# Fitting a nanobody to the Spo0A C-terminal domain

How can a binder cover a patch of oily side chains while also satisfying the charged and polar groups around it? That is the problem posed by this site on a bacterial sporulation initiation factor Spo0A C-terminal domain-containing protein, where helices and neighbouring loops mix both kinds of chemistry. All structures and outcomes here are model predictions, and experiments might show something different.

Target sequence: MKMEKILKKVARANGVTVKEVETEIQAAINEAWNNPPDDAAAVYQRKVPCMGEIPTPDEFIRFMANEIRINNQI

Starting nanobody: QVQLQESGGGLVQPGGSLRLSCAASGRTSVVLITGWFRQAPGKGREFVASISIIDDSTDYTDSVKGRFTISRDNAKNTMYLQMNNLKPEDTATYYCARATPAGLRFIEEDVAHWGQGTQVTVSS

Folding the sequences together gives this model.
């Protein structure tokens, strides 16, 4: 799965540029990681692999892609 | 601010079909997962179906698997729910929903934007 292709797909589906996708995802990540909506969300956030304290859009999207496949298995 | 508009609800006999549409308009935050919830009278709002923009994977609640199909049109920013072989238990207000991009789950708490709802009534 190529991240560049995913970002272009997400940008097209949302009617924005790739730069806008990355900027908006990072802003949402920053808000959610600094202010988790509930304790369960905070527990789930710790499962997202990241180099720093807060994931990049690439790290988040990679986690989401893997998590979707796991949840769809029977 | 995004606006979500559902359409396609109505009254139908058991065994019938309906196709719901959800059109998004206005300036929006980015979405990675979108889908449908429904609420029957006297019950909480429940997950029906979702689709990931990342890889087009879909998920369904067990009671609708094999009968409902979620899809989206990349060019029109429109999501659809094809509902076949409808049953009285499917009677509900159906809401389209868009999760926050940082939401890790497609649950009510992670929905950033809700539609107004469209009524689906399956009645003899």
């Amino acid at each position: 799965m190529k991240m560049e292709k995913i970002l272009k797909k997400v940008a097209r589906a949302n009617g924005v540029t790739v730069k806008e996708v990355e900027t908006e995802i990072q802003a949402a990540i920053n808000e959610a990681w600094n202010n988790p909506p509930d304790d369960a969300a905070a527990v789930y956030q710790r499962k997202v692999p990241c180099m720093g304290e807060i994931p990049t859009p690439d790290e988040f999207i990679r986690f989401m892609a893997n998590e979707i496949r796991i949840n769809n298995q029977i | 601010q995004v606006q979500l508009q559902e359409s396609g609800g109505g009254l139908v006999q058991p065994g019938g079909s309906l196709r719901l549409s959800c059109a998004a308009s206005g300036r929006t935050s980015v979405v990675l997962i979108t889908g449908w919830f429904r609420q029957a009278p006297g019950k909480g709002r429940e997950f029906v179906a979702s689709i990931s923009i990342i890889d087009d994977s879909t998920d369904y609640t067990d009671s609708v698997k094999g009968r409902f199909t979620i899809s989206r049109d990349n060019a029109k920013n429109t999501m659809y729910l094809q509902m076949n072989n409808l049953k009285p238990e499917d009677t509900a207000t159906y809401y389209c929903a868009r999760a926050t991009p940082a939401g890790l789950r497609f649950i009510e708490e992670d929905v950033a934007h809700w539609g107004q709802g469209t009524q689906v009534t399956v009645s003899s």

Numbering runs sequentially along each chain and follows no antibody scheme. Residues belong to the binder unless assigned to the target.

At the start, Val30, Leu32 and Ile33 of CDR1, the first binding loop, cover helical surface that includes target Val10, Ile25, Phe60 and Met64. In CDR2, Asp56 forms a salt bridge with target Lys9. CDR3 lays Pro101 and Ala102 against target Ala28, and Leu104 among target Tyr44, Phe60 and Phe63.

## CDR2 and CDR3 against the helices

Problem: What happens with valine in place of Ile53, phenylalanine in place of both Pro101 and Leu104, and glycine in place of Ala102?

Solution: Computed binding goes down, and the starting design stays. The original residues touch target Ala13, Ala28 and Phe60, among others. The candidate cannot be placed reliably, so its contacts offer no explanation.

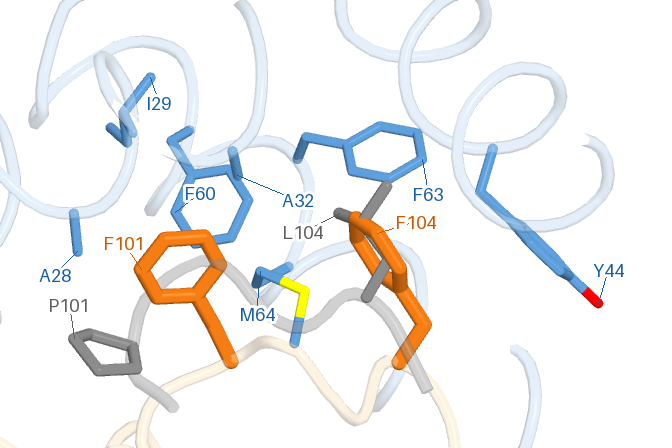
Phenylalanine in place of Leu104 and Pro101, with old side chains gray, new ones orange, and target residues including Ala28, Tyr44 and Phe60 blue. The close-ups each come from a single predicted structure, whose polar contacts are dashed; only those that persist from model to model count as bonds in the text.

Problem: What follows from leucine in place of Ile53 and asparagine in place of Asp55?

Solution: Computed binding goes up, and both edits are kept. Asp55 only grazes the target, whereas Asn55 hydrogen-bonds to the backbone of target Ala65, plausibly because an amide can donate a bond that a carboxylate cannot. Leu53 keeps target Ala13 but leaves target Val10, and framework Arg72 gains a hydrogen bond to that alanine's backbone.

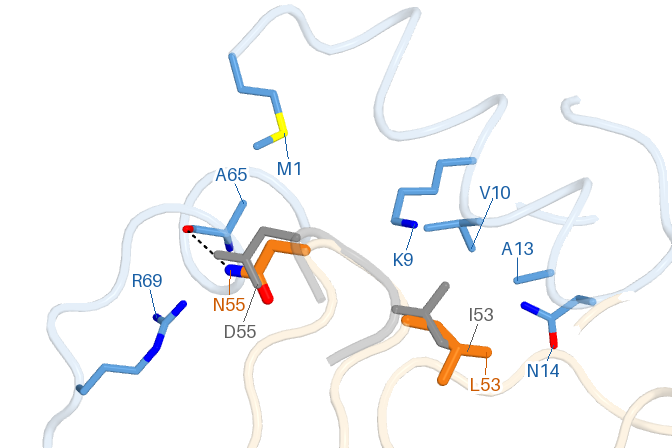
Leucine in place of Ile53 and asparagine in place of Asp55, near target Val10, Ala13 and Ala65.

Problem: How does the design fare with threonine in place of Val31, valine in place of Pro101, and tryptophan in place of both Leu53 and Arg105?

Solution: Computed binding goes down sharply, so the edits are dropped. No dependable structure emerges, although tryptophan cannot preserve the salt bridge from Arg105 to target Asp38.

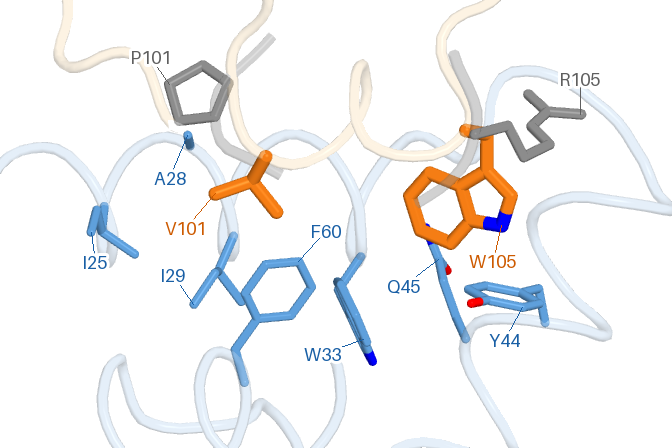
Tryptophan in place of Arg105 and valine in place of Pro101, with target Ala28 and Tyr44.

Problem: What about tryptophan in place of Asp56 and isoleucine in place of Pro101?

Solution: Computed binding goes far down, and neither edit stays. The candidate gives up the charge that pairs with target Lys9 and the rigid ring beside target Ala28. Either could matter, and its placement is too uncertain to say which.

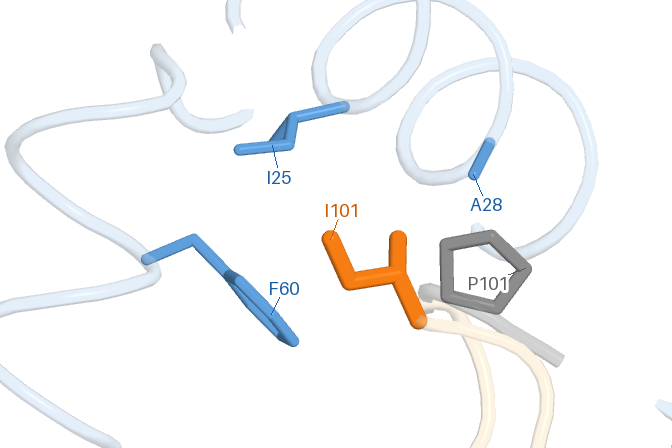
Isoleucine in place of Pro101, beside target Ile25, Ala28 and Phe60.

Problem: What comes of valine in place of Ile54, alanine in place of Gly103, threonine in place of Ile107 and glycine in place of Glu109?

Solution: Computed binding goes up, making this the best design so far. The shorter Val54 releases target Ile61 but retains target Met64 and Ala65, while Thr107 meets target Gln73. Leu53 gains a backbone hydrogen bond to target Lys9, and Asn55 bonds to the backbone of target Glu67. CDR2 may be seated better, though no single edit can claim the credit.

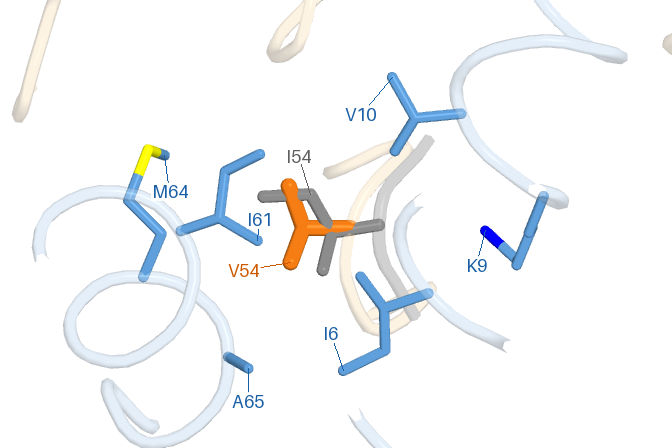
Valine in place of Ile54, with target Ile61, Met64 and Ala65.

## Helix contacts and their charged rim

Problem: What is the effect of tyrosine in place of both Ser29 and Leu53, alanine in place of Ser50 and asparagine in place of Arg105?

Solution: Computed binding goes down, and the candidate is set aside. Asn105 lacks arginine's salt bridge to target Asp38 and its contact with target Tyr44, while Tyr53 loses the backbone bond to target Lys9. A new contact between Ala50 and target Ile70 apparently fails to compensate.

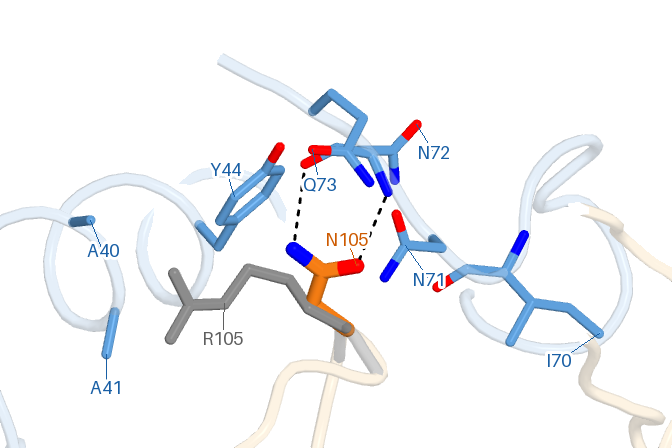
Asparagine in place of Arg105, with target Tyr44, Ile70 and Asn71.

Problem: Where do glycine in place of both Ser29 and Ser52, threonine in place of Val31 and leucine in place of Ala102 lead?

Solution: They send computed binding down and are discarded. Leu102 reaches beyond target Ala28 and Ile29 to target Phe60, but the binder shifts, and CDR2 loses hydrogen bonds to target Lys9 and Ala65. Added bulk in one loop may be unseating another.

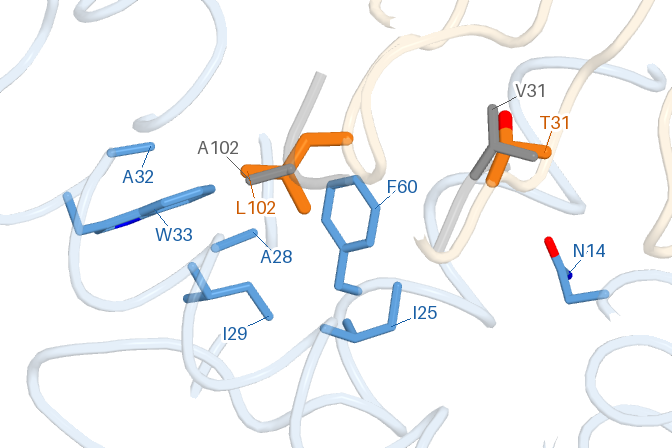
Leucine in place of Ala102 and threonine in place of Val31, near target Asn14, Ile29 and Phe60.

Problem: What results from tryptophan in place of Leu53 and phenylalanine in place of Arg105?

Solution: Computed binding goes down, leaving the best design so far unchanged. Trp53 adds contact with target Asn14 but loses the backbone bond to target Lys9, and Asn55 and Arg72 also shed hydrogen bonds. A large ring may crowd this region. Phe105 keeps target Tyr44 without the salt bridge.

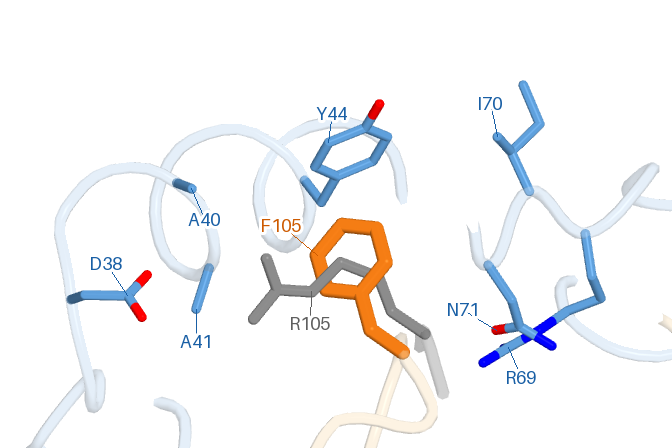
Phenylalanine in place of Arg105, beside target Asp38 and Tyr44.

Problem: How about phenylalanine in place of Asp59, leucine in place of Pro101, asparagine in place of Ala102 and methionine in place of Arg105?

Solution: Computed binding goes down steeply, and nothing is kept. The CDR3 residues facing target Ala28, Ile29 and Asp38 change together. Without a trustworthy model of the complex, the cause remains open.

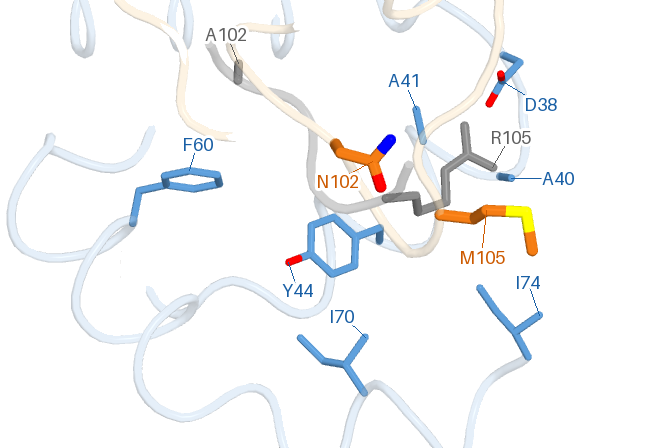
Methionine in place of Arg105 and asparagine in place of Ala102, with target Asp38, Tyr44 and Phe60.

## Along the target's tail

Problem: What happens with tyrosine in place of Asn55, tryptophan in place of Asp59, leucine in place of Arg98 and asparagine in place of Phe106?

Solution: Computed binding goes a long way down, so the candidate is dropped. Tyr55 rests against target Ala65 without asparagine's bonds to the target backbone, and Asn106 loses the backbone bond to target Asn71. The binder moves, separating CDR1 from target Phe60 and Met64, which suggests that those polar links help position it.

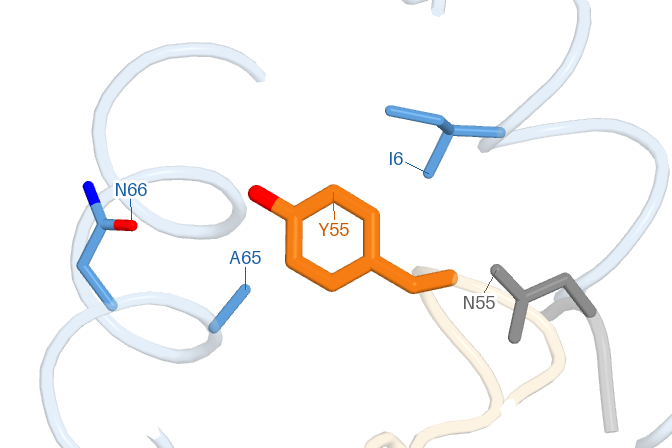
Tyrosine in place of Asn55 near target Ala65 and Asn66, with the old binder overlaid on the new pose.

Problem: What do histidine in place of Arg27 and alanine in place of Phe106 do?

Solution: Computed binding goes down, and both are discarded. Position 27 has no lasting target contact either way. Ala106 loses the backbone bond to target Asn71, and Asn55 loses its bond to target Glu67. Since alanine has the same backbone, phenylalanine may serve to shape the loop.

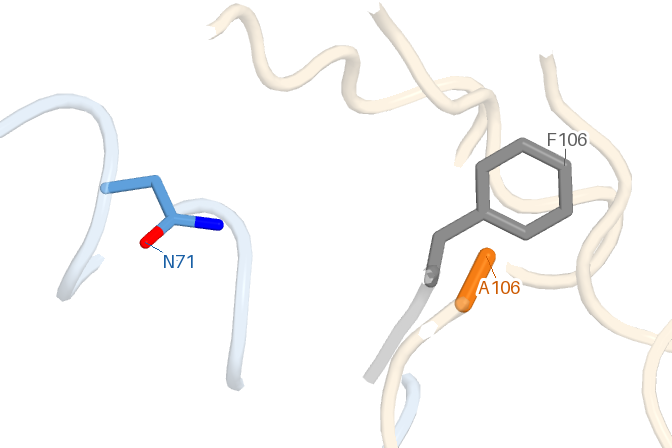
Alanine in place of Phe106, beside target Asn71.

## The hydrophobic centre and its borders

Problem: What follows from arginine in place of both Ser57 and Phe106, isoleucine in place of Leu104 and serine in place of Thr107?

Solution: Computed binding goes down heavily, and no edit carries forward. Positions 106 and 107 let go of target Asn71 and Gln73, while Ile104 gains target Trp33 but loses target Gln45, Val48 and Phe63. Although Arg57 reaches target Ile68, the binder shifts and CDR1 loses contacts, so the cause may be spread widely.

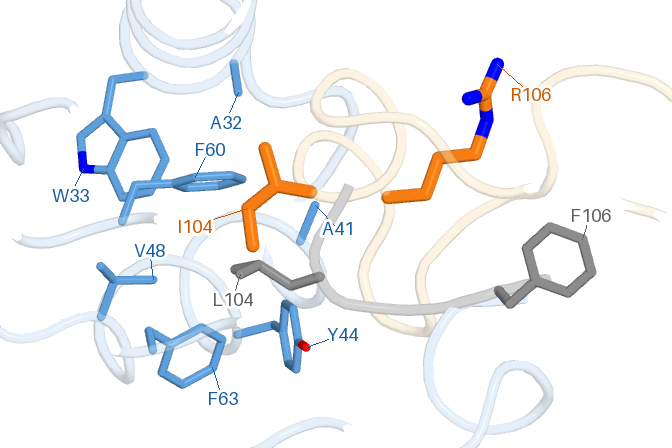
Isoleucine in place of Leu104 and arginine in place of Phe106, with target Trp33, Tyr44 and Phe60.

Problem: How does the design respond to tryptophan in place of Leu32 and asparagine in place of Thr107?

Solution: Computed binding goes far down, and the pair is rejected. Trp32 keeps leucine's partners, target Val10, Ile25 and Phe60, and adds target Ile61, while Asn107 leaves target Gln73. These contacts do not explain so large a fall, though the ring may fit with strain.

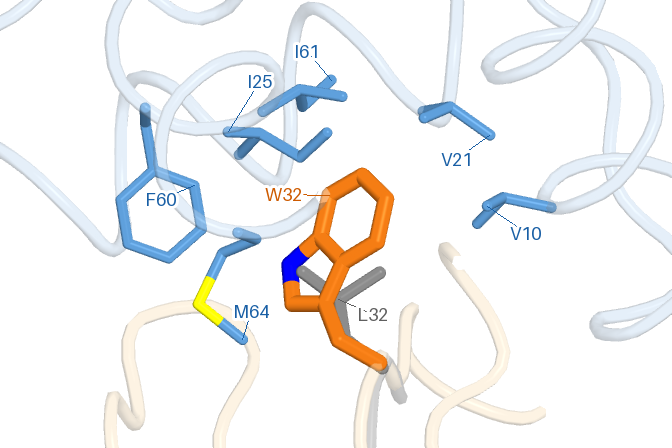
Tryptophan in place of Leu32, among target Val10, Ile25, Phe60 and Ile61.

Problem: What comes of valine in place of both Asn55 and Leu104, isoleucine in place of Ser57 and phenylalanine in place of Ala102?

Solution: Computed binding goes down sharply, and the best design so far stands. Val55 lacks the amide that bonds to the target backbone, and Val104 leaves the aromatic cluster for target Met64 and the tail. Ile57 and Phe102 gain contacts, but in the displaced binder Leu32 loses target Ile25 and Phe60. The new contacts seem poor substitutes.

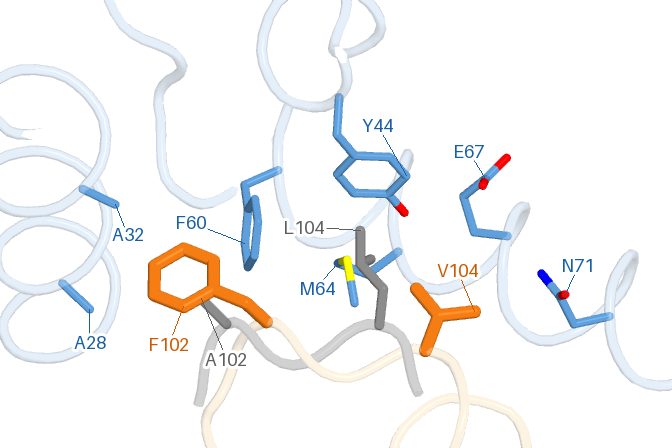
Valine in place of Leu104 and phenylalanine in place of Ala102 near target Ala28, Phe60 and Met64, with the old binder overlaid on the new pose.

Problem: What about isoleucine in place of Val30 and aspartate in place of Asn55?

Solution: Computed binding goes down, so neither is kept. Ile30 retains valine's contacts and adds target Asn14 and Val16. Asp55, however, forfeits the bonds to the backbone of target Met64, Ala65 and Glu67. That is the likelier cost, consistent with the earlier gain when the opposite edit is present.

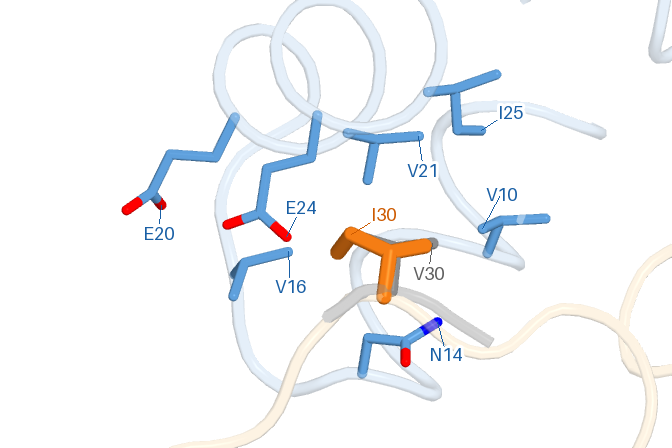
Isoleucine in place of Val30, with target Asn14, Val16, Val21 and Glu24.

Problem: What is the effect of glutamine in place of Thr28, histidine in place of Thr58, isoleucine in place of Leu104 and tyrosine in place of Asp110?

Solution: Computed binding goes up, and all four carry forward. Ile104 keeps leucine's partners and adds target Trp33. Where Asp110 makes no lasting contact, Tyr110 lies against target Pro37 and Ala41 and hydrogen-bonds to target Gln45. Gln28 and His58 touch little or nothing. Ile104 also appears in an earlier losing candidate, so accompanying edits evidently matter.

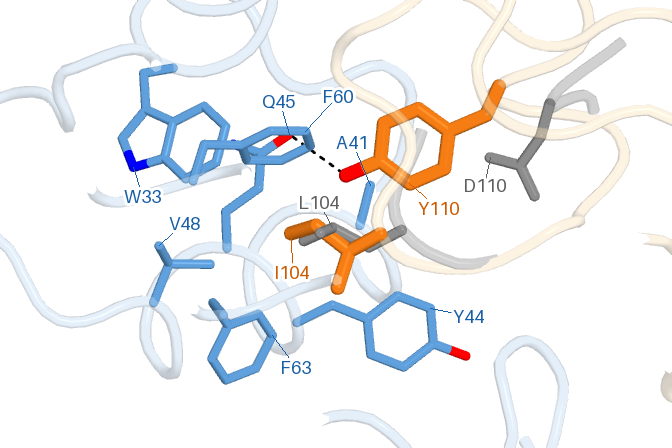
Isoleucine in place of Leu104 and tyrosine in place of Asp110, near target Trp33, Ala41 and Gln45.

## The flanks of the interface

Problem: What results from valine in place of Ile51 and aspartate in place of Val54?

Solution: Computed binding goes down steeply, and both edits are dropped. Position 51 stays clear of the target. Asp54 abandons target Ile61, Met64 and Ala65 and the backbone bond to target Lys9, and Asn55 loses some of its hold. A charge that prefers water probably suits this oily spot poorly.

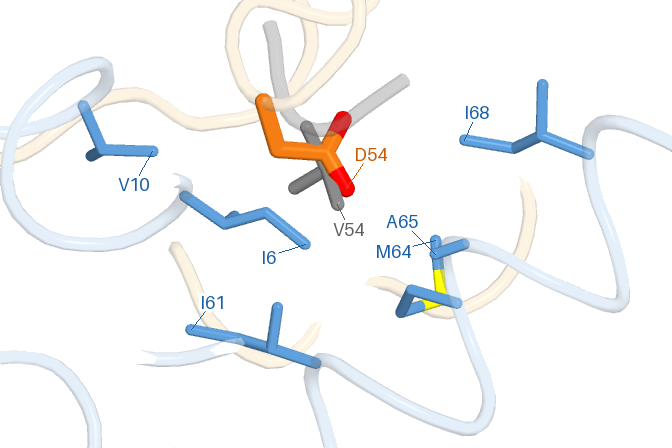
Aspartate in place of Val54, with target Ile6, Ile61 and Met64.

Problem: Where do phenylalanine in place of Val31 and tyrosine in place of Pro101 lead?

Solution: Computed binding goes far down, and the candidate is discarded. Val31 bonds through its backbone to target Asn14, and Pro101 rests on target Ile25 and Ala28. Their replacements cannot be located reliably. Every candidate lacking Pro101 shares this uncertainty, suggesting that proline holds CDR3 in shape.

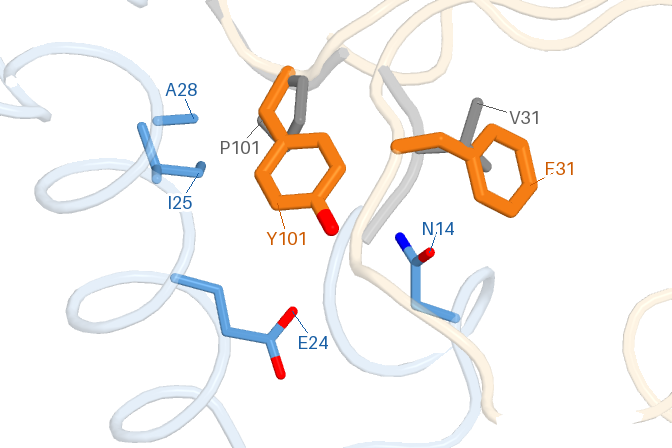
Tyrosine in place of Pro101 and phenylalanine in place of Val31, beside target Asn14, Ile25 and Ala28.

Problem: What happens with leucine in place of Arg105 and asparagine in place of Tyr110?

Solution: Computed binding goes up, and both edits stay. Arg105, by now paired with target Glu67, gives way to a leucine that keeps target Tyr44 and adds target Gln73 and Ile74. Leu32 also gains target Ile61. These gains may outweigh the losses, as Asn110 only brushes target Pro37 and Ile104 leaves target Trp33 and Val48.

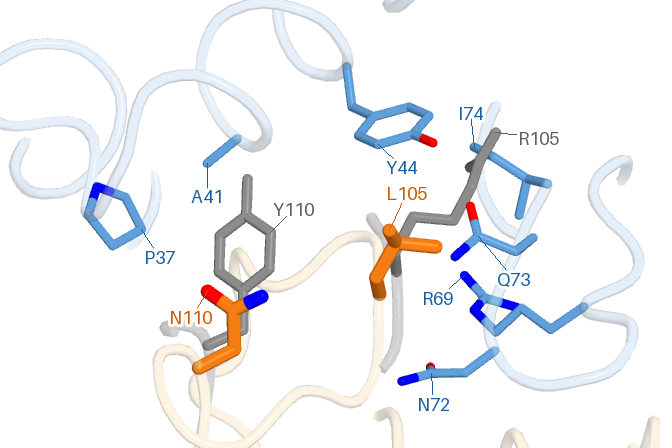
Leucine in place of Arg105 and asparagine in place of Tyr110, with target Pro37, Tyr44, Gln73 and Ile74.

## The whole interface

This last candidate is the best overall, with computed binding far above the start and a confidently predicted interface.

Final sequence: QVQLQESGGGLVQPGGSLRLSCAASGRQSVVLITGWFRQAPGKGREFVASISLVNDSHDYTDSVKGRFTISRDNAKNTMYLQMNNLKPEDTATYYCARATPAAILFTEGNVAHWGQGTQVTVSS

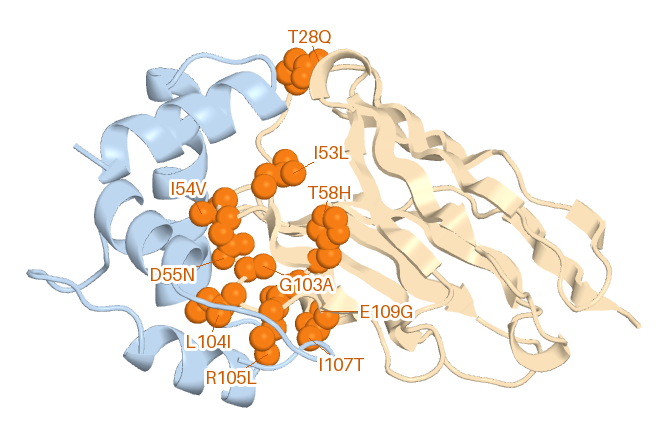
The final complex, with the target pale blue, the binder pale orange, and side chains that differ from the start as orange spheres.

The predictions favor moderately sized aliphatic side chains over the target's helices: Val30, Leu32 and Ile33 in CDR1, Val54 in CDR2, and leucine or isoleucine at position 104. They also favor keeping the compact Pro101 and Ala102 against target Ala28. Because edits always come in groups, each preference is an inference.

Around this centre, the favored design offers the Asn55 amide to the target backbone and Asp56 to target Lys9, with Asp59 and Phe106 hydrogen-bonding along the target's tail. Position 105 can do without a charge when leucine spans target Tyr44 and that tail.

The predictions argue against aspartate at positions 54 and 55, large rings at 32 and 53, and replacing Pro101, Ala102 or Phe106. Extra hydrophobic contact tends not to raise computed binding when it displaces the binder or costs CDR2 its hydrogen bonds.